The target is the bifunctional 4-hydroxy-2-oxoglutarate aldolase/2-dehydro-3-deoxy-phosphogluconate aldolase from Bacillales.

Target sequence: MLSRKPTELLQALSERKIVAIIRGISADKGDAAAQALADGGIVFLEVTLNTDGALGMISRFRERYEGRLRIGAGTVLDLDDAREAAAAGAEYLISPNFDEEVLQFGLERGLDVWPGTMTPTEIVRAYKAGASAVKLFPMATLGVGYLKEIRAPLDRIPMVATGGVNLQNIRTVLDAGAAAVGLGSNLVDKKLIAEGKFEELRALAQSFTDEVEGVRRA

Starting nanobody, numbered sequentially along the chain: EVQLVESGGGLVQPGGSLRLSCAASGFTSSYWSDGWFRQAPGQEREFVAAIVFAGGATDYSDSAEGRFTISRDNAKNTVYLQMNSLKPEDTGVYFCARRILTPGGRRKRVWGQGTQVTVSS

This is the structural model for those sequences.
């Protein structure tokens, strides 16, 4: 049975439950979006490297939100991506795939690496190679039933369930055994951001953090 | 079209120094980073150093760290590699590269033609 002491970052993620994924928003809206998400109780932000201005956002967010947000890079597909993300100040690296060079680079630099996986073999290989957690992706296709089944034999490997998670299903996904969830457009709503509706984005973020914390709305 | 032209290579004795230059020209709608790679005969091209455009953060290979310095002059649109304490193992063709983000979200690297560095006693 594989078991390791969680990293500091993963322990924090396991308490906060949510990684907000900034993907493909306008570069000039990134700062306001990050502020709204933070004000809604989000602690973990992932900026995907296919987002225009991603490296600049990572650097600015690391400076502006030190002590408040934990900033990572997503869509880290190869070693070149990993080098640039780390140089920009990313604290963790997330990818849709498992690339062993990315993992070893991140470990060497003291970064958490959460490789994307689907199958038991991928999950175990990534964890044995040193990943602090794995990303279970794409959950919209795999479904909660898949998560439940894969958790039974692999319950000691932390999993971040990503894809199709929304306000209606987030508790079900966490109850099925995910350590945390990755939330894209259902939280980081591109329409709200494009329209400059940042108070609505904050309120949406707060709805997710409240649901995770079990706060009842009167 | 982005074009990269390296210069500054040559023959140097072990322990010597060289400064490589890479002049960039052409328009890039989205600019990511500049870097240096090298290729020894019969070997694959390997990473040496990178500098991220936003903020200027740098990264180095294990073999380059402590001996090489990448820097950038934005006014001249030129990136440099200062190479000190050169070893015969540093011999190879050095390529400048610029990473850009295309509209489809793909990362693409544009390469220069390379400049030869030979470290020989």
């Amino acid at each position: 049975m594989l078991s390791r002491k969680p990293t500091e970052l993963l322990q924090a993620l396991s308490e906060r439950k949510i990684v907000a994924i900034i993907r493909g928003i306008s570069a000039d809206k990134g700062d306001a979006a990050a502020q709204a998400l933070a004000d809604g109780g989000i602690v973990f932000l992932e900026v995907t490297l296919n987002t225009d201005g991603a490296l600049g956002m990572i650097s600015r967010f690391r400076e502006r939100y030190e002590g408040r947000l934990r900033i990572g890079a997503g869509t880290v597909l190869d070693l070149d991506d990993a080098r640039e993300a780390a140089a920009a100040g990313a604290e963790y690296l997330i990818s849709p795939n498992f690339d062993e060079e990315v993992l070893q680079f991140g470990l060497e630099r003291g970064l958490d690496v959460w490789p994307g996986t689907m199958t038991p073999t991928e999950i175990v290989r990534a964890y044995k190679a040193g990943a602090s957690a794995v990303k279970l992706f794409p959950m919209a296709t795999l479904g909660v039933g898949y998560l439940k089944e894969i958790r039974a034999p692999l319950d000691r490997i932390p999993m971040v369930a990503t894809g199709g998670v929304n306000l209606q299903n987030i508790r079900t996904v966490l109850d099925a055994g995910a350590a945390a969830v990755g939330l894209g457009s259902n939280l980081v709503d591109k329409k709200l951001i494009a329209e400059g509706k940042f108070e609505e984005l904050r309120a949406l973020a707060q709805s997710f953090t409240d649901e995770v914390e079990g706060v009842r709305r009167a | 079209e982005v074009q990269l032209v390296e210069s500054g290579g040559g023959l140097v004795q072990p322990g010597g120094s060289l400064r490589l230059s890479c002049a960039a020209s052409g328009f890039t709608s989205s600019y990511w980073s500049d870097g240096w790679f090298r290729q020894a005969p019969g070997q694959e091209r390997e990473f040496v150093a990178a500098i991220v455009f936003a903020g200027g953060a740098t990264d180095y290979s294990d073999s380059a760290e402590g001996r090489f310095t990448i820097s950038r002059d934005n006014a001249k649109n030129t990136v440099y590699l200062q190479m000190n304490s050169l070893k015969p193992e540093d011999t190879g063709v050095y390529f400048c590269a610029r990473r850009i983000l295309t509209p489809g979200g793909r990362r693409k690297r544009v390469w220069g033609q390379g400049t030869q560095v030979t470290v020989s006693s």

All the structures and binding effects described here are computed predictions, and none has been measured.

The first design changes the binder's Ser33 to Asn, and predicted binding drops. Ser33 sits in CDR1, where it rests against the target's Glu84 and forms a hydrogen bond with it. Asparagine can also donate hydrogen bonds, but its larger amide may not fit where a small hydroxyl does. That is only an inference, because the variant cannot be placed on the target with confidence. The starting sequence remains the incumbent, the best design so far.

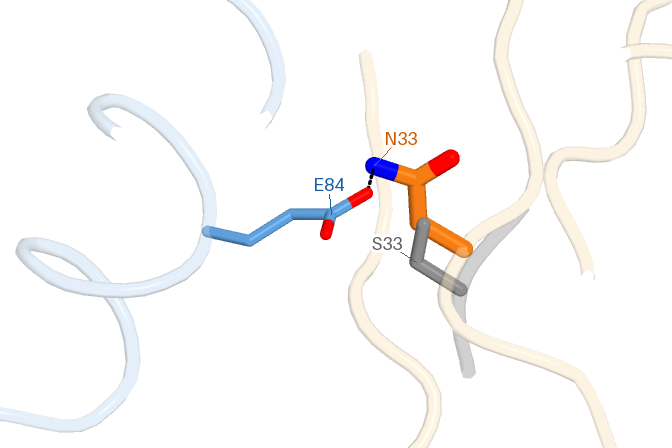
Ser33 to Asn beside the target's Glu84, with the old side chain in gray, the new one in orange and the target residue in blue. Throughout, dashed lines are the polar contacts of just the one model drawn; the discussion ignores those that don't recur across predictions.

The verdict on Gly55 to Asn, in the binder's CDR2, is greatly improved binding in the prediction. The glycine has no steady contact with the target. Asparagine reaches across to lie against the target's Ser59 and hydrogen bond to the backbone of its Ala87, both in helices. Elsewhere, the binder's Leu101 gains contact with the target's Asp52. A short polar side chain seems well suited here, probably because its amide can engage a backbone group that glycine leaves unused. Asn55 is carried forward.

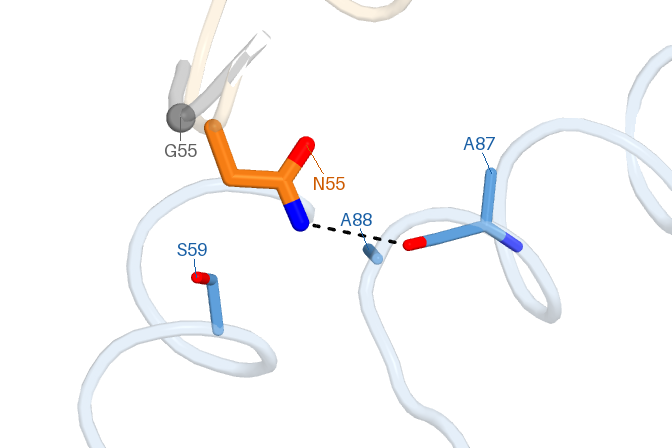
Gly55 to Asn, shown with the target's Ser59, Ala87 and Ala88.

If the binder acquires Arg106 to Ser in CDR3, the complex is expected to be more stable. Neither the arginine nor the serine touches the target consistently, so the contacts do not explain the gain. Removing a long, charged side chain from a loop crowded with positive residues might change how that loop settles, but this is conjecture. Ser106 joins Asn55 in the incumbent.

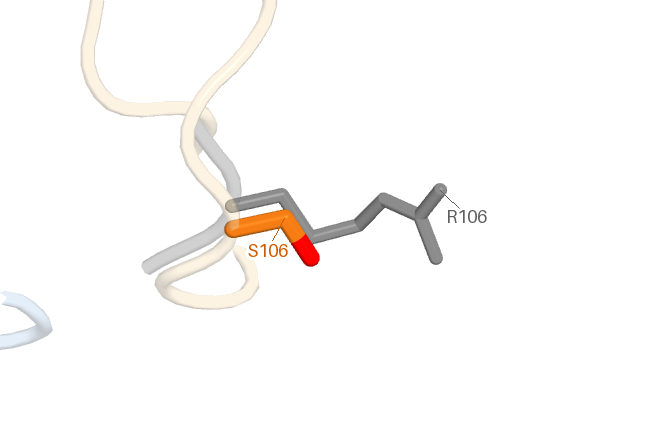
Arg106 to Ser, with no target residue near enough to be drawn.

Changing the binder's Arg107 to Lys makes predicted binding weaker. This CDR3 arginine lies against the target's Leu49, donates a hydrogen bond to the backbone of its Thr75 and forms a salt bridge with its Asp81. Lysine keeps the salt bridge, but its hydrogen bond goes to the backbone of Leu49, and the link to Thr75 is gone. Charge alone therefore seems insufficient. Arginine's broad guanidinium group can serve an acid and a nearby backbone together, in a geometry that lysine's compact amine may not match. Arg107 stays.

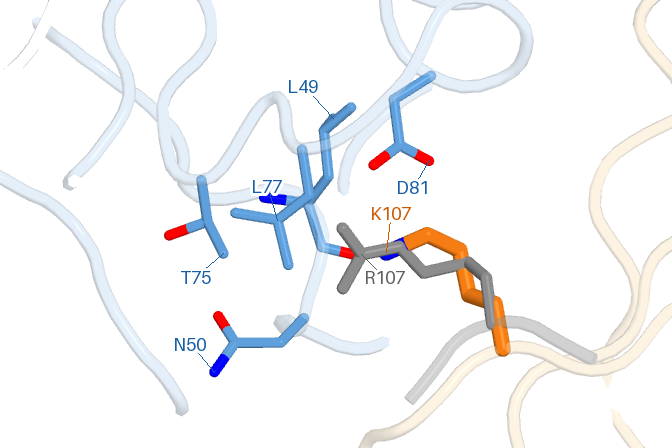
Arg107 to Lys among the target's Leu49, Asn50, Thr75, Leu77 and Asp81.

The Ala57 to Leu variant is predicted to bind far less tightly than the incumbent. Ala57, in the binder's CDR2, sits against the target's Ala87. Leucine keeps that contact, and the binder's Val52 now meets Ala87 too, so no lost interaction accounts for the result. A plausible reading is that there is little room beside this target helix, and a bulky, branched side chain fits only at a cost. The incumbent keeps its alanine.

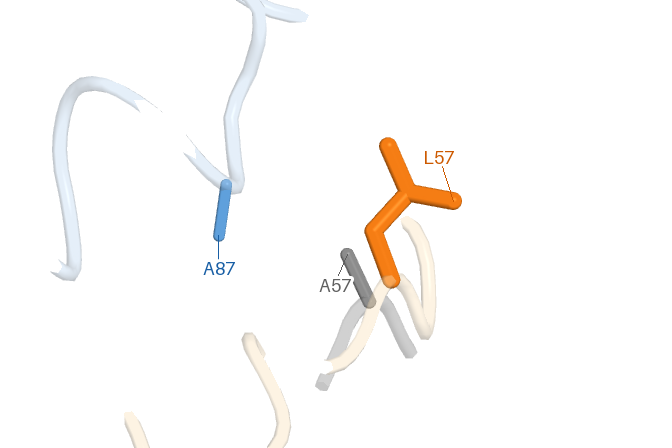
Ala57 to Leu next to the target's Ala87.

Substituting the binder's Arg109 to Ile leaves it a much weaker binder in the prediction. This CDR3 arginine forms a salt bridge with the target's Asp80, whereas isoleucine only grazes that residue. Asp80 belongs to an acidic stretch of target helix that also carries Asp81 and Glu84. A shorter, nonpolar side chain offers that surface neither a countercharge nor a hydrogen bond, which probably explains the loss. The substitution is set aside.

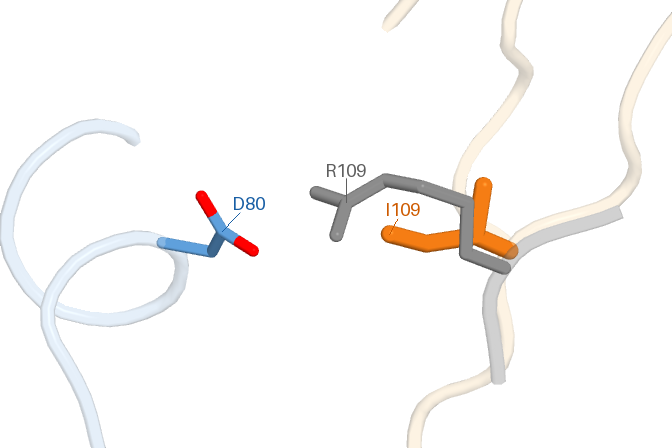
The binder's Arg109 to Ile, shown with the target's Asp80.

With Arg99 to Lys, also in the binder's CDR3, computed binding drops sharply. Arg99 spans the acidic stretch, lying against the target's Asp80 and Glu84 and forming salt bridges with Asp81 and Glu84. Lysine retains only the bridge to Asp81. The swap looks conservative in a sequence alignment, but arginine spreads its charge and hydrogen bond donors over a wide, flat group, and that shape appears necessary to engage the neighboring acids at once. Arg99 is retained.

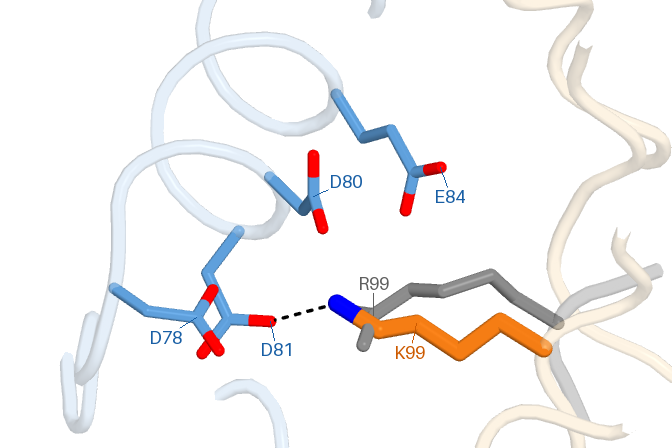
Arg99 to Lys, with the target's Asp78, Asp80, Asp81 and Glu84.

For Leu101 to Tyr in the binder's CDR3, the predicted verdict is reduced binding. Leucine rests on Asn50 and Asp52 in a target loop. Tyrosine touches those residues and the intervening Thr51, while the binder's Arg107 settles against the target's Asp81. The added contacts do not account for a poorer result. The rigid ring may sit awkwardly on the loop, or its hydroxyl may lose water without finding a partner. Leu101 stays in the incumbent.

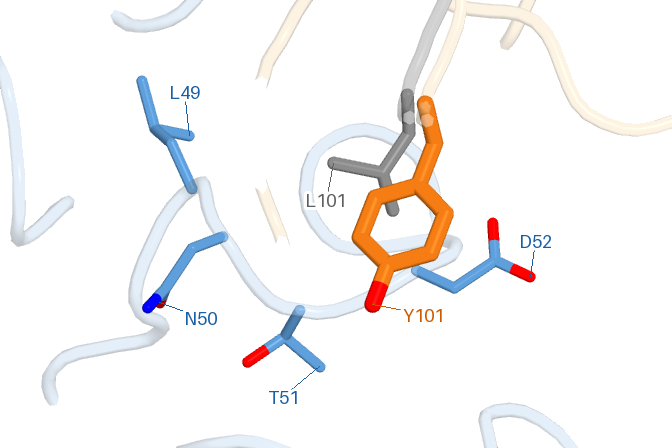
Leu101 to Tyr beside the target's Leu49, Asn50, Thr51 and Asp52.

Assuming the binder reverts Asn55 to Gly, the modelled complex becomes less stable. In the incumbent, Asn55 lies against the target's Ser59 and hydrogen bonds both to that residue and to the backbone of the target's Ala87. Glycine gives up all of this, and a salt bridge between the binder's Asp59 and the target's Arg83 disappears as well. The result agrees in direction with the earlier comparison at this position, now with Ser106 present, and supports the idea that the amide helps anchor CDR2. Asn55 is kept.

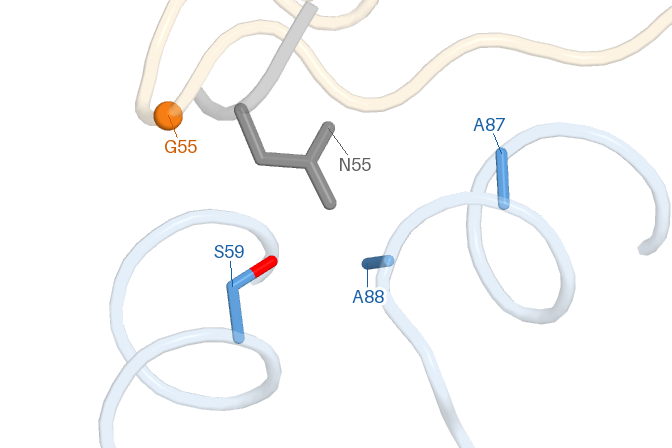
Asn55 to Gly, shown with the target's Ser59, Ala87 and Ala88.

Gly105 to Ser, in the binder's CDR3, makes binding weaker in the prediction. Glycine only brushes the target's Asn50, and serine makes fuller contact with it. At the same time, the binder's Trp32 loses its contact with the target's Ala54. Glycine permits backbone shapes that other residues find costly, so serine may strain the loop or nudge the binder out of position. The incumbent keeps Gly105.

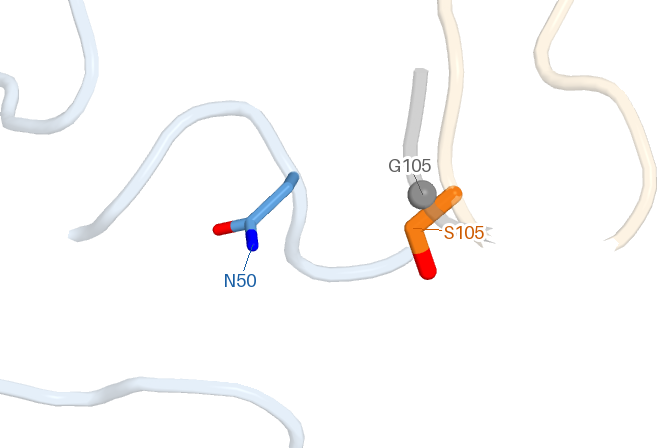
Gly105 to Ser next to the target's Asn50.

The Trp32 to Leu variant is expected to bind the target more tightly than the incumbent. Tryptophan, in the binder's CDR1, spreads over the target's Gly53, Ala54, Leu55 and Glu84. Leucine touches only Leu55, and the binder's own Ala54, in CDR2, now meets that same target residue. The smaller side chain may let both loops close more snugly around this hydrophobic spot, with a better fit outweighing the lost coverage. Leu32 is carried forward with Asn55 and Ser106.

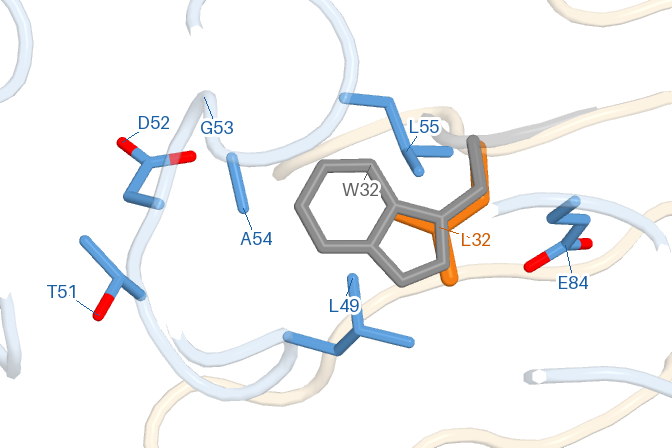
Trp32 to Leu, with target residues including Leu49, Gly53, Ala54, Leu55 and Glu84.

Ser30 to His leaves the nanobody about as good a binder as before, according to the prediction. This CDR1 serine forms a hydrogen bond with the target's Asp52. Histidine preserves the bond and also leans against the aspartate, with no clear benefit. The position seems to tolerate either size of polar side chain, perhaps because each supplies the same hydrogen bond. The incumbent stays as it is, with Ser30.

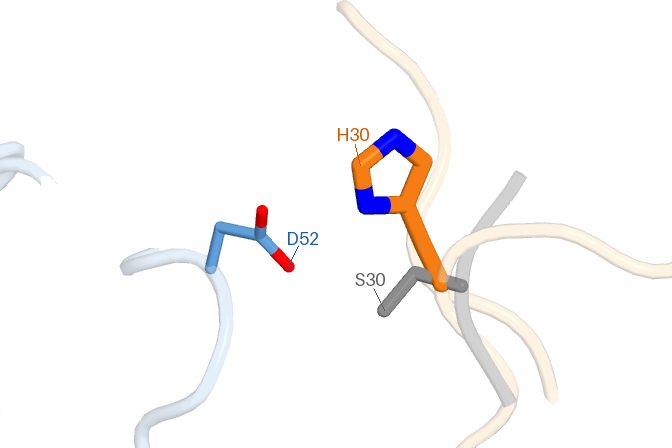
Ser30 to His beside the target's Asp52.

Given Arg107 to Gln in the binder's CDR3, predicted binding falls steeply. The incumbent's arginine still contacts the target's Leu49, the backbone of Thr75 and Asp81. The glutamine variant yields no reliable bound arrangement, so its contacts cannot be compared. Glutamine is shorter and neutral, and it cannot form a salt bridge with Asp81. Since lysine keeps that bridge and costs less in the earlier design, positive charge probably supplies an important part of this position's value. Glutamine is not adopted.

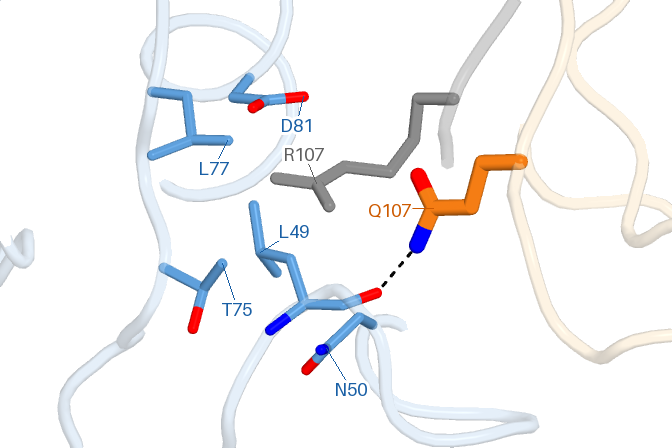
Arg107 to Gln among the target's Leu49, Asn50, Thr75, Leu77 and Asp81.

The computed verdict on Arg107 to Lys, this time in a binder carrying Leu32, is reduced binding. Lysine lies against the target's Leu49 and Asp81 and keeps the salt bridge to Asp81, while the binder's Arg99 gains a bridge to the target's Asp80. What is missing, as in the earlier lysine design, is arginine's hydrogen bond to the backbone of the target's Thr75. Together, the variants at this position suggest that both the charge and that backbone bond matter. Arg107 again stays.

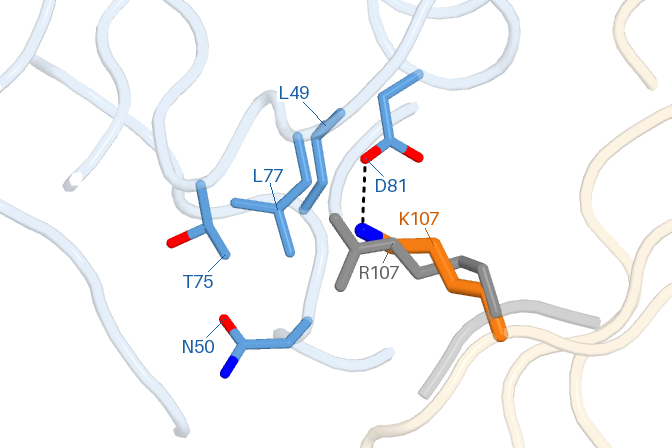
Arg107 to Lys, shown with the target's Leu49, Asn50, Thr75, Leu77 and Asp81.

If the binder takes Ala57 to Gly in CDR2, the complex is predicted to be more stable. Alanine presses against the target's Ala87, whereas glycine hardly reaches it. The binder's Val52 now contacts Ala87, and its Asp59 comes to rest on the target's Phe105. The Val52 contact is unlikely to be the whole explanation, because it also appears with leucine at position 57. Size fits the series better: glycine ranks above alanine and leucine far below, as though removing bulk lets this part of the binder settle against the target. Gly57 is kept.

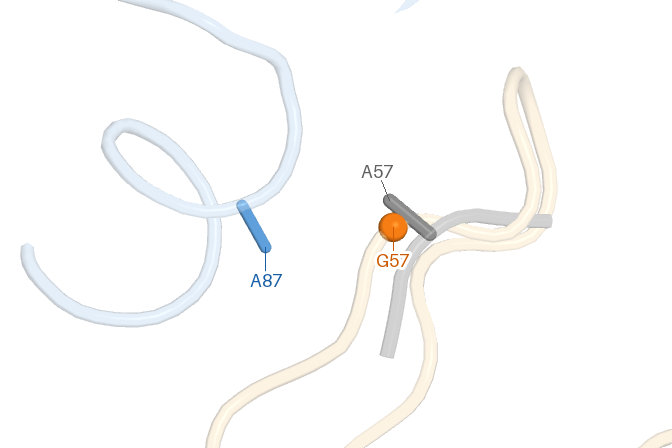
Ala57 to Gly next to the target's Ala87.

The best design overall combines Trp32 to Leu, Gly55 to Asn, Ala57 to Gly and Arg106 to Ser. Its predicted binding is far better than that of the starting nanobody, and its interface is modelled with confidence.

Final sequence: EVQLVESGGGLVQPGGSLRLSCAASGFTSSYLSDGWFRQAPGQEREFVAAIVFANGGTDYSDSAEGRFTISRDNAKNTVYLQMNSLKPEDTGVYFCARRILTPGGSRKRVWGQGTQVTVSS

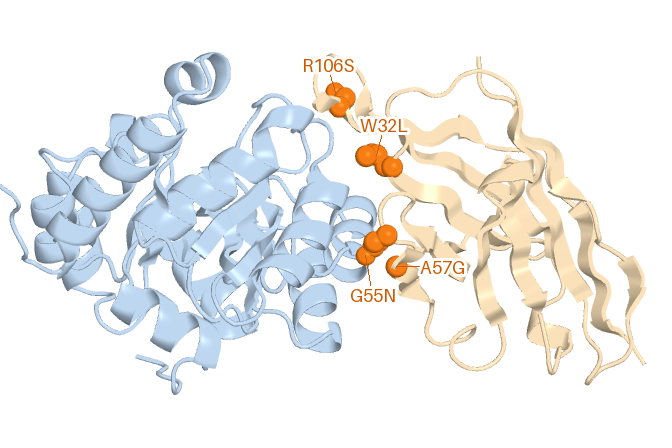
The whole final complex, with the target in pale blue, the binder in pale orange and the side chains that differ from the start as orange spheres.

The predictions favor a binder that meets the target's acidic helix with arginines from CDR3. The binder's Arg99 pairs with the target's Asp81 and Glu84, its Arg107 with Asp81 and the backbone of Thr75, and its Arg109 with Asp80. A small hydroxyl at binder position 33 adds a hydrogen bond to Glu84. The framework contributes too, although no substitution tests it: the binder's Phe47 rests on the target's Arg83, its Asp59 forms salt bridges with the target's Arg83 and Arg109, and the backbone of its Tyr60 hydrogen bonds to that same target Arg109.

Around those charges, the predictions favor modest side chains that fit closely. The binder's Leu32, Val52 and Ala54 gather around the target's Leu55, and its Leu101 lies on the target loop at Asn50 and Asp52. Asparagine at binder position 55 reaches the target's Ser59 and the backbone of Ala87. Glycine is preferred at binder positions 57 and 105, serine ranks above arginine at 106, and position 30 accepts serine or histidine. The changes to avoid in the binder are removing the charge at 107 or 109, treating lysine as a stand-in for arginine at 99 or 107, and adding bulk at 32, 33, 57, 101 or 105, even where the larger residue touches more of the target.